The target is chorismate mutase from a Spirochaetales bacterium.

Target sequence: MESRVVAIRGAIQIAEDSCTAIGEATGRLFHAICMANTLLEEEMISIMFSLTPDLKSMNPATALRRNYPSIMVPLFCTQEAVIEGMLPRTIRVIIHCYSTREEIKHIYLDGAATLRRDLENNYS

Starting nanobody, numbered sequentially along the chain: QVQLQESGGGLVQAGGSLRLSCAASGSIPSKYAMTWYRQAPGKQREWVATMNSDGRTSYASSVEGRFTLSRDNAKNTVYLQMNSLKPEDTAVYYCNLYDRYGQYWGQGTQVTVSS

Predicted structure:
Amino acid sequence: MESRVVAIRGAIQIAEDSCTAIGEATGRLFHAICMANTLLEEEMISIMFSLTPDLKSMNPATALRRNYPSIMVPLFCTQEAVIEGMLPRTIRVIIHCYSTREEIKHIYLDGAATLRRDLENNYS
Amino acid sequence: QVQLQESGGGLVQAGGSLRLSCAASGSIPSKYAMTWYRQAPGKQREWVATMNSDGRTSYASSVEGRFTLSRDNAKNTVYLQMNSLKPEDTAVYYCNLYDRYGQYWGQGTQVTVSS
């Protein structure tokens, strides 16, 4: 079976700007992506996070390393631009990886689920 | 093709310990991850801990420091040592094995922590 390079997107909205909330949400989001796509760490090329500007307490890349202390995949994090109407308190991630699956599952949790619904409607 | 059997669940007092086992049998892939989930009544299934393909471990924040994964490669078995148990740890615990092609679930084992 031939593998190909894909990008998997995810997002989660959290209730507050705290180390605990960011840590728990990052771990939950990353794991959900891995589970839904049966994604092993050795298939990952890079993990890139973004935060909305109202999240300042913790870097999600640091949070991920706490749950996955020996992770070898390059991690990067950036702050999102401030855009009127943007979803607040949101962590986003993109994972570039190798995959043999026909369908890639993007993961939108909690308040970020509205982002998935918008995408589905736009392509109907 | 892969069968998973959980064991070691039961009733325990708060502050106590249990060790869960997940034994894999059948056509076991050369690279895989094994994951523990739990589901309390009326709640969604929640990730607990993962043993990745090279033996490194990861834990949900709610159990970090209290739960420890280990593996016996000869038996294709992963263990979840659960210490300092709390009533909120009460759930059915499920084992999952996945590789890059698919995943398999066990039937679950009940853990009940009384106050």
């Amino acid at each position: 079976m031939e593998s190909r390079v894909v990008a998997i997107r995810g997002a989660i909205q959290i209730a507050e700007d705290s180390c605990t909330a960011i840590g728990e949400a990052t771990g939950r989001l990353f794991h959900a992506i891995c589970m839904a796509n049966t994604l092993l760490e050795e298939e990952m090329i890079s993990i890139m996070f973004s935060l909305t500007p109202d999240l300042k307490s913790m870097n999600p890349a640091t949070a991920l390393r706490r749950n996955y202390p020996s992770i070898m995949v390059p991690l990067f994090c950036t702050q999102e631009a401030v855009i009127e109407g943007m979803l607040p308190r949101t962590i986003r991630v993109i994972i570039h990886c190798y995959s043999t699956r026909e369908e890639i599952k993007h993961i939108y949790l909690d308040g970020a689920a509205t982002l998935r619904r918008d995408l589905e409607n736009n392509y109907s | 093709q892969v069968q998973l059997q959980e064991s070691g669940g039961g009733l325990v007092q708060a502050g106590g310990s249990l060790r869960l086992s997940c034994a894999a049998s059948g056509s076991i892939p050369s690279k895989y991850a094994m994951t523990w989930y739990r589901q309390a009544p009326g709640k969604q299934r929640e990730w607990v801990a993962t043993m990745n393909s090279d033996g490194r471990t990861s834990y949900a924040s709610s159990v970090e420091g209290r739960f420890t994964l280990s593996r016996d490669n000869a038996k294709n078995t992963v263990y979840l040592q659960m210490n300092s148990l709390k009533p909120e740890d009460t759930a059915v615990y499920y084992c999952n094995l996945y590789d890059r092609y698919g995943q398999y679930w066990g039937q679950g084992t009940q853990v009940t922590v009384s106050s």

Every structure and binding effect described here is a computational prediction, not a measurement.

## Mutant 1: Y32L

For Y32L, the predicted result is a large loss of binding relative to the starting nanobody, which remains the working design. The binder's Tyr32, in CDR1, only grazes target Leu40, yet with leucine there the complex cannot be modelled reliably. So faint a contact does not explain the loss; the aromatic ring may instead support the loop's shape.

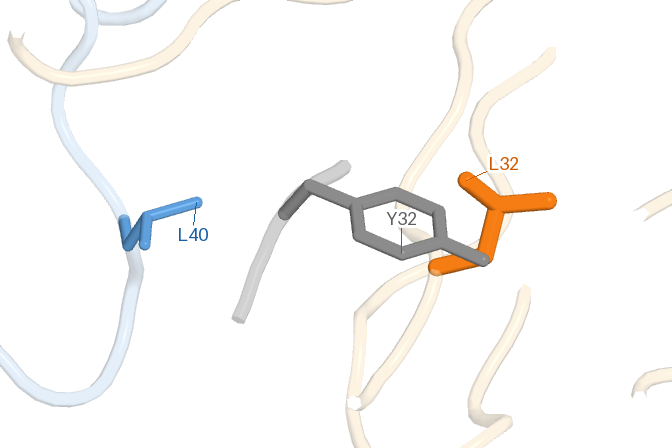
Y32L is overlaid on the earlier pose beside target Leu40, with the old side chain gray, the new one orange and the target residue blue. In every panel, a dashed line is a polar contact in that particular model; a bond that most other predictions lack is treated as absent in the text.

## Mutant 2: G102Y

Computed against the working design, G102Y is strongly negative for binding. The binder's Gly102, in CDR3, lies just within reach of target Thr38, and the mutant has no dependable placement. A bulky ring may not fit there, or the loop may need glycine's backbone freedom.

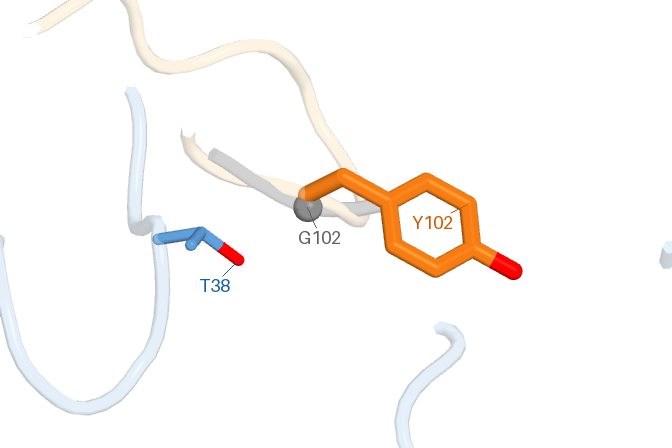
G102Y is overlaid on the earlier pose beside target Thr38.

## Mutant 3: S53D and R100F

The S53D/R100F mutant shows sharply reduced predicted binding, with no credible bound arrangement. In the working design, Ser53 of CDR2 hydrogen-bonds to target Glu42, and Arg100 of CDR3 rests against target Glu43. Adding a negative charge and removing a positive one both seem ill suited to this acidic patch, though their effects cannot be separated.

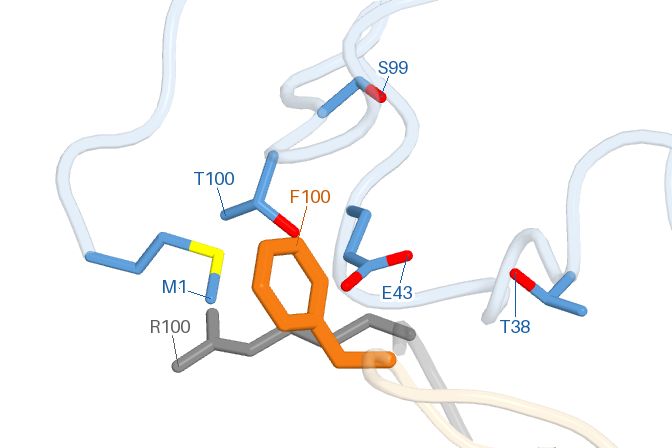
R100F is overlaid on the earlier pose among target residues including Thr38, Glu43 and Thr100.

## Mutant 4: N96H

For N96H, the prediction is a loss of binding relative to the working design. The binder's Asn96, in CDR3, sits against target Met35, and histidine does the same. The contacts leave this decline unexplained.

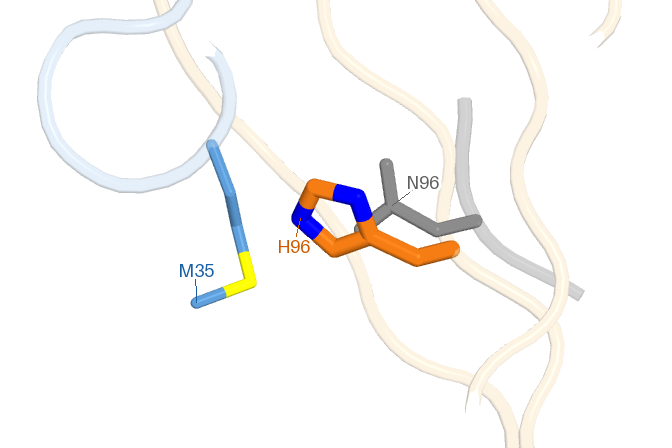
N96H is shown with target Met35.

## Mutant 5: A33Y and Y98L

In the computed comparison, A33Y with Y98L is negative for binding. In CDR1, where Ala33 only brushes target Leu40, tyrosine packs against target Cys34 and Leu40 and hydrogen-bonds to the Glu41 backbone. In CDR3, leucine keeps Tyr98's contacts with target Met35, Thr38 and Leu40 but loses both the packing and the backbone hydrogen bond at Leu39.

Binder Ser58 gains a bond to the backbone of target Asn67, but binder Asn52, Ser53 and Asp99 lose theirs to target Glu41, Glu42 and Thr38, respectively. The new contacts apparently fail to repay those lost.

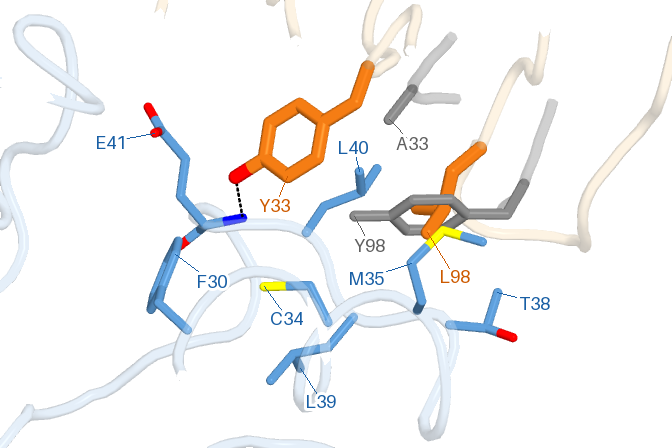
A33Y and Y98L are shown with target residues including Cys34, Met35 and Thr38 through Glu41.

## Mutant 6: G102D

The G102D mutant shows much weaker binding in the model. The light touch of binder Gly102 on target Thr38 gives way to a complex too uncertain to interpret. Since aspartate and tyrosine differ greatly and both fare badly, this position probably needs glycine's small size or flexibility.

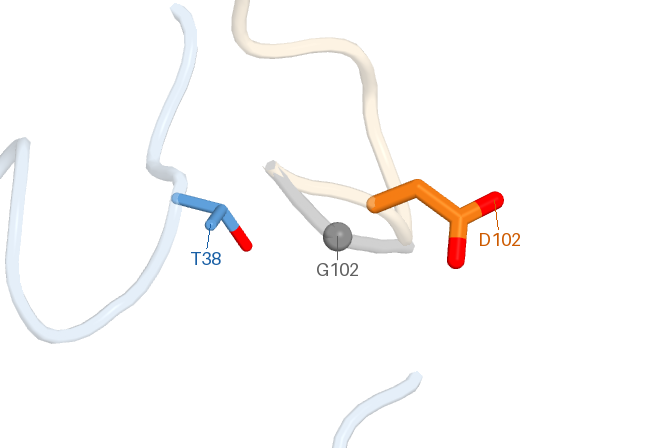
G102D is overlaid on the earlier pose beside target Thr38.

## Mutant 7: R56K and S58N

With R56K and S58N, both in CDR2, predicted binding falls below that of the working design. Binder Arg56 forms a salt bridge with target Glu41, lies against target Ser70 and hydrogen-bonds to its backbone. Lysine keeps only the packing, while asparagine, like binder Ser58, contacts target Tyr68. Neither mutation is tested alone, but the contacts suggest that a positive charge cannot replace arginine's reach and broad hydrogen-bonding head.

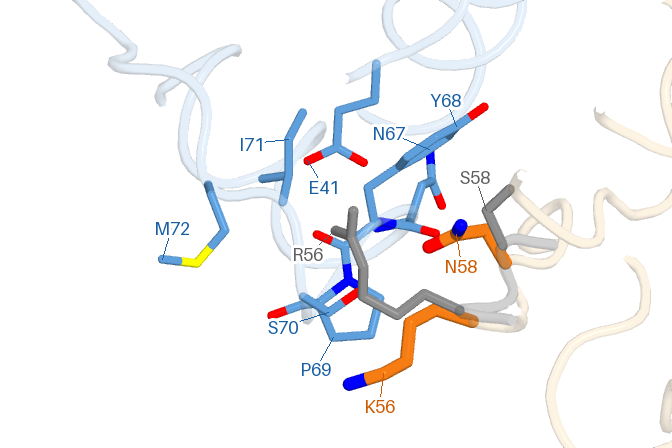
R56K and S58N are shown with target Glu41 and Asn67 through Met72.

## Mutant 8: Y98T

Computed against the working design, Y98T is heavily unfavorable for binding. Binder Tyr98 spans target Met35, Thr38, Leu39 and Leu40 and hydrogen-bonds to the Leu39 backbone; with threonine, no trustworthy complex emerges. Threonine is probably too short to cover this largely hydrophobic surface, much of which leucine still reaches in the A33Y/Y98L mutant.

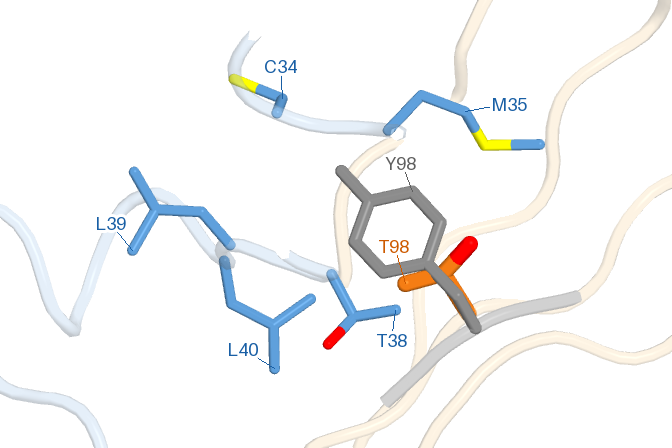
Y98T is overlaid on the earlier pose with target Cys34, Met35, Thr38, Leu39 and Leu40.

## Mutant 9: S53P

The S53P mutant shows greatly reduced predicted binding and cannot be placed with confidence. Proline lacks the hydrogen-bond donors that binder Ser53 can offer target Glu42, and it also constrains the backbone. Either change could unsettle CDR2.

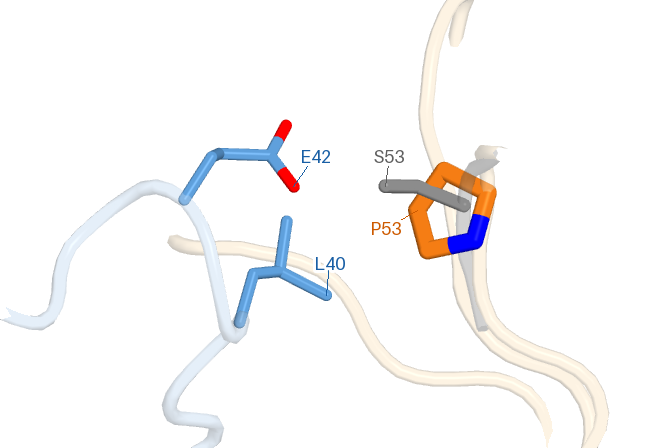
S53P is overlaid on the earlier pose near target Leu40 and Glu42.

## Mutant 10: K31R and T35L

For K31R with T35L, both in CDR1, predicted binding is about level with the working design, so neither is kept. Arginine preserves binder Lys31's salt bridge to target Glu42 and adds packing there. Binder Thr35 contacts target His31, whereas leucine contacts target Met35.

Nearby, binder Tyr37 loses its hold on target His31, while binder Thr50 gains a hydrogen bond to it. Binder Ser58 meets target Asn67, and binder Asp54 comes close to the like-charged target Glu41. These gains and costs may roughly cancel.

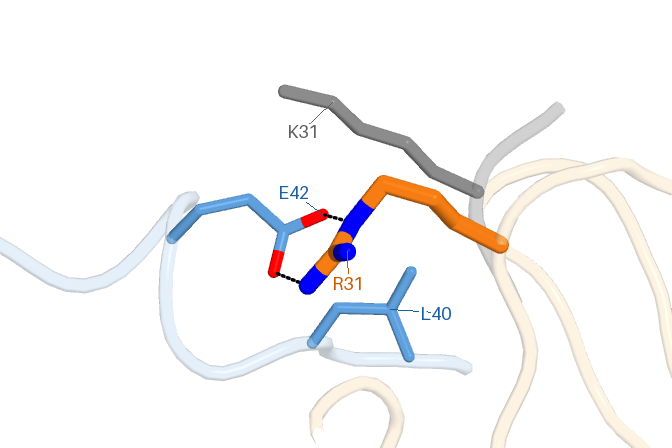
K31R is shown with target Leu40 and Glu42.

## Mutant 11: Y59L

The computed outcome of Y59L is essentially flat for binding, and the working design stands. Tyr59, in CDR2, hydrogen-bonds through its backbone to target Asn67, which leucine hardly touches. Binder Lys31 meanwhile gains packing against target Glu42. The tyrosine ring itself seems to contribute little.

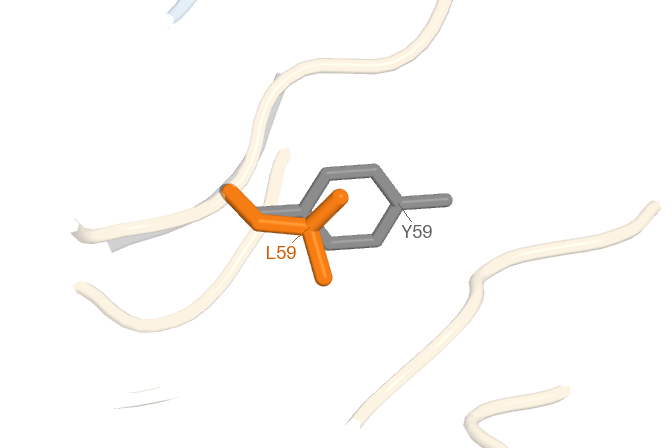
Y59L is shown with no target residue near enough to draw.

## Mutant 12: Y59W

The Y59W mutant shows improved predicted binding and becomes the working design. Binder Trp59 keeps the backbone hydrogen bond to target Asn67, adds one between the two residues' backbones, and packs against target Pro69. Binder Lys31 again gains packing on target Glu42, but that also happens with leucine, without benefit. The likelier explanation is that the broad indole reaches the proline ring, a good partner for aromatics, and steadies the neighboring backbone pairing.

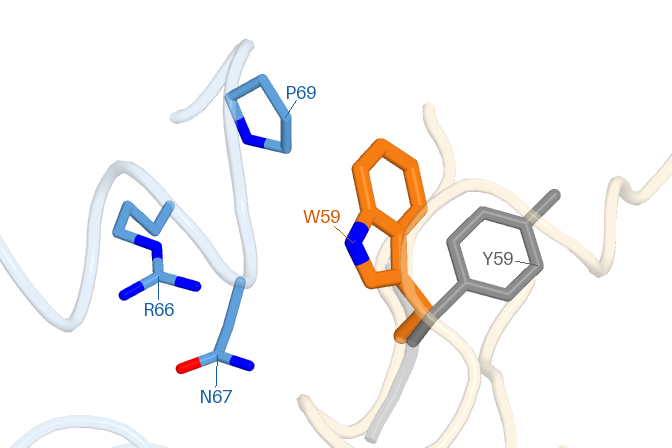
Y59W is shown with target Arg66, Asn67 and Pro69.

## Mutant 13: S58G and R100K

For S58G with R100K, the result is a large predicted loss of binding relative to the new working design. The nanobody settles into a different pose. Binder Ser58's packing against target Tyr68 gives way to glancing contacts with target His31 and Met35. Binder Arg100 both packs and forms a salt bridge with target Glu43 in the working design, whereas lysine only skims target Leu40 and Glu43. This pair alone cannot show which mutation is responsible.

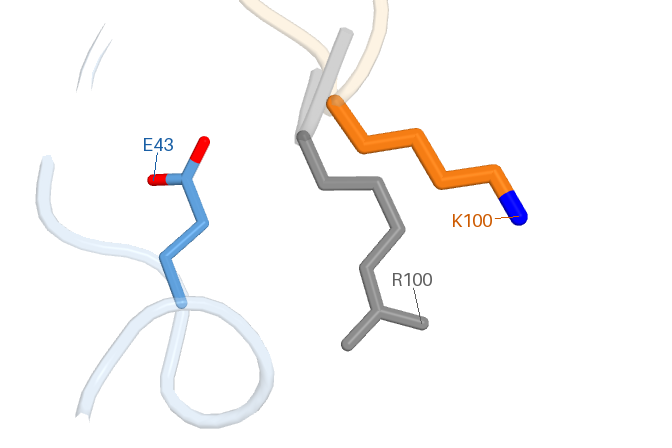
R100K is shown near target Glu43, with the old binder overlaid on the new pose.

## Mutant 14: S58G

Computed on its own, S58G is strongly negative for binding. The pose changes again, with binder Gly58 away from target Tyr68 and only grazing His31 and Met35. This mutation is therefore enough to produce a loss like the previous one. A side chain here may help seat CDR2 against target Tyr68, and glycine may also loosen the backbone.

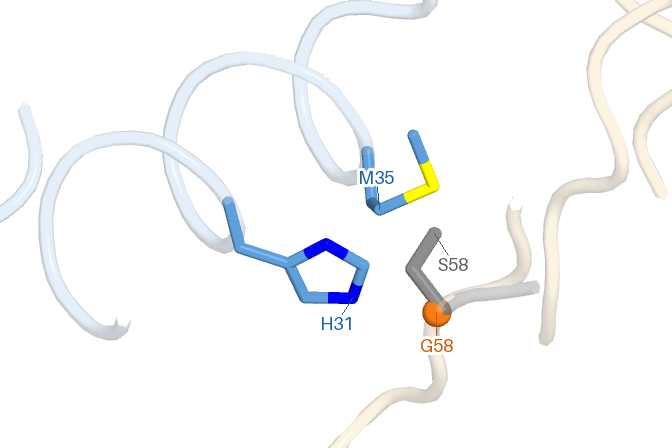
S58G is shown near target His31 and Met35, with the old binder overlaid on the new pose.

## Mutant 15: Y98L and R100G

The Y98L/R100G mutant shows far weaker predicted binding and yields no reliable complex. It removes both the binder tyrosine that bonds to the backbone of target Leu39 and the arginine that pairs with target Glu43. Weakening two CDR3 attachments while adding flexibility could explain the result, but each mutation's share is unknown.

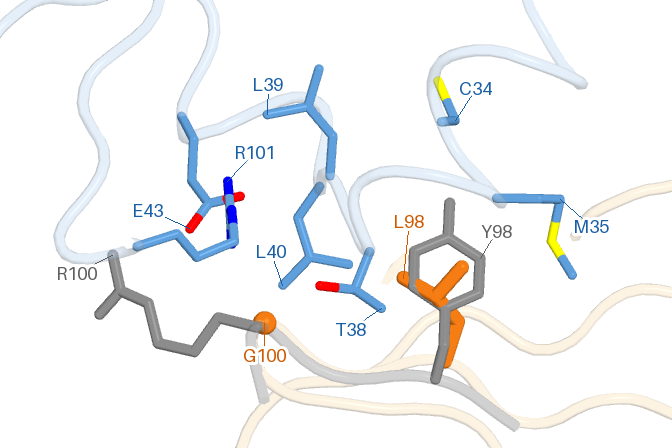
Y98L and R100G are shown with target residues including Met35, Thr38, Leu39, Leu40 and Glu43.

## Mutant 16: R100K

For R100K alone, predicted binding is roughly at parity with the working design, which keeps its arginine. Lysine gives up the packing and salt bridge at target Glu43, making only light contact there and with target Thr38, Leu40 and Thr100. Binder Gln103 also loses a hydrogen bond to the target's Met35 backbone and its packing on Thr38. These interactions appear dispensable, which further points to S58G as the cause of the S58G/R100K loss.

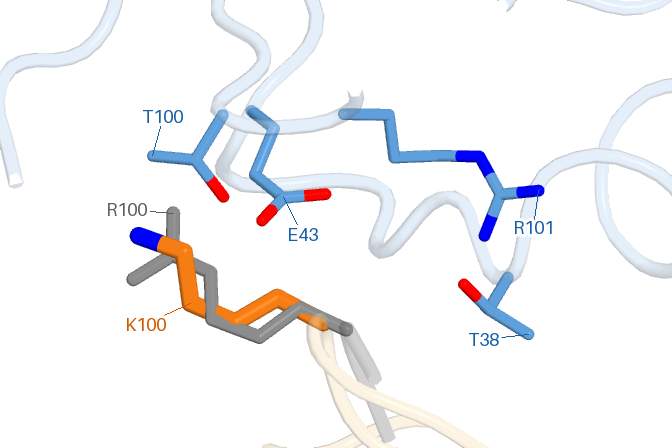
R100K is shown with target Thr38, Glu43, Thr100 and Arg101.

## Mutant 17: Y32P

Against the working design, Y32P is computed to be severely unfavorable for binding, and its position on the target is uncertain. Binder Tyr32's marginal contact with target Leu40 again offers little explanation. With leucine and proline both so costly, a structural role for this tyrosine within the nanobody looks more likely.

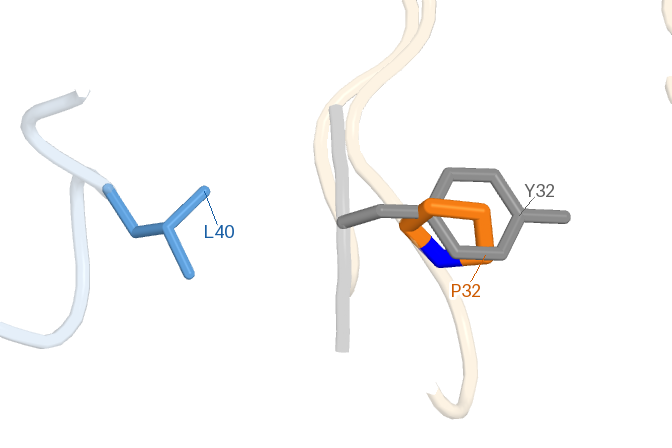
Y32P is overlaid on the earlier pose beside target Leu40.

## Mutant 18: R100P

The R100P mutant shows a steep drop in modelled binding, with no convincing docked structure. Losing binder Arg100's salt bridge to target Glu43 is unlikely to be the whole cause, because lysine loses it harmlessly. Proline may distort CDR3, or a positive charge near the acidic patch may matter even without direct pairing.

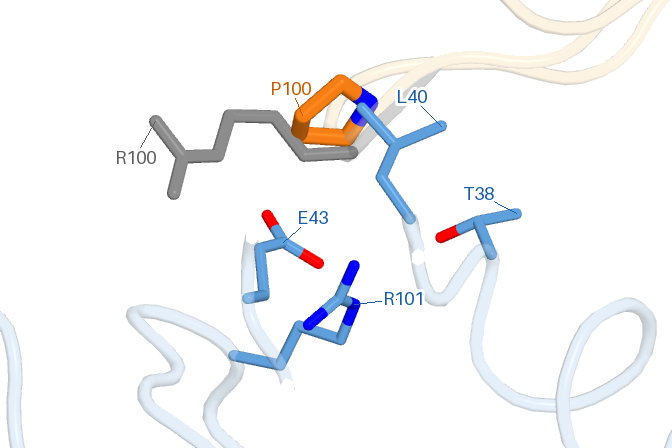
R100P is overlaid on the earlier pose with target Thr38, Leu40, Glu43 and Arg101.

## Mutant 19: S58F and Y101D

For S58F with Y101D, the prediction is a gain in binding over the working design, and both mutations are kept. Binder Phe58 retains the contact with target Tyr68 and also reaches target Phe30, forming an aromatic cluster. In CDR3, Tyr101 only brushes target Thr38 and Thr100, and aspartate brushes Thr38 alone.

Binder Asn52 and Arg56 gain hydrogen bonds to target Tyr68, and Arg56 adds packing against target Met72. In exchange, binder Trp47 loses its packing on target Tyr68, binder Trp59 loses its original bond to target Asn67, and binder Gln103 loses its bond to the target's Met35 backbone. The aromatic packing is a plausible source of the gain, but neither mutation is isolated.

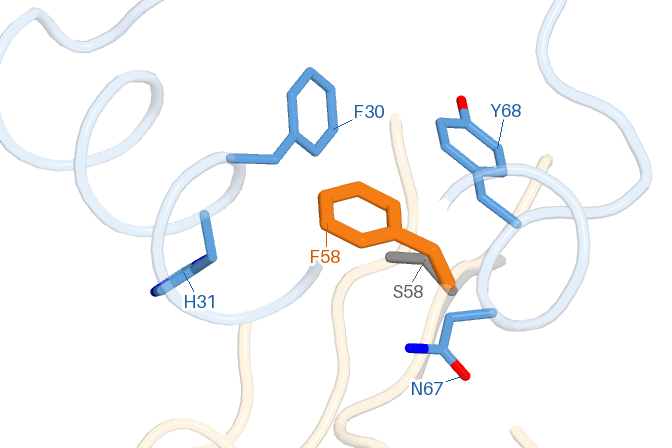
S58F is shown with target Phe30, His31, Asn67 and Tyr68.

## The resulting design

The best design overall carries S58F, Y59W and Y101D. Its predicted binding is far better than the starting nanobody's, and its interface is modelled with confidence.

Final sequence: QVQLQESGGGLVQAGGSLRLSCAASGSIPSKYAMTWYRQAPGKQREWVATMNSDGRTFWASSVEGRFTLSRDNAKNTVYLQMNSLKPEDTAVYYCNLYDRDGQYWGQGTQVTVSS

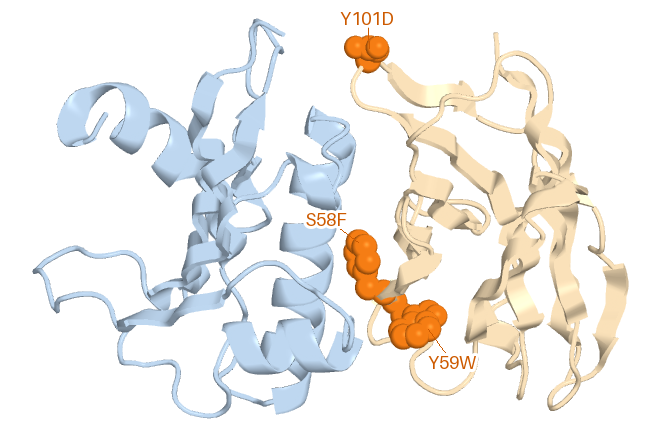
The whole final complex shows the target in pale blue and the binder in pale orange, with the side chains changed by S58F, Y59W and Y101D as orange spheres.

## What this target wants from a binder

The predictions favor large aromatic side chains on two target surfaces. Binder Tyr98 covers target Met35, Thr38, Leu39 and Leu40 while bonding to the backbone. Binder Phe58 and Trp59 cover target Phe30, Tyr68 and Pro69, although only tryptophan's benefit is shown in isolation. The binder's framework also takes part: Tyr37 and Trp47 hold target His31, Ser61 bonds to target Asn67, and Glu64 pairs with target Arg66.

Along the target's acidic Glu41 to Glu43 stretch, the models favor positive charges and hydrogen-bond donors, supplied by binder Lys31, Asn52, Ser53, Arg56 and Arg100. Lysine and arginine both appear acceptable at binder positions 31 and 100, while position 56 seems to prefer arginine.

The predictions argue against proline at binder positions 32, 53 and 100, glycine at 58, and smaller side chains at 98. They also favor leaving binder Tyr32 and Gly102 alone: both scarcely touch the target, yet every replacement tried causes a large predicted loss of binding.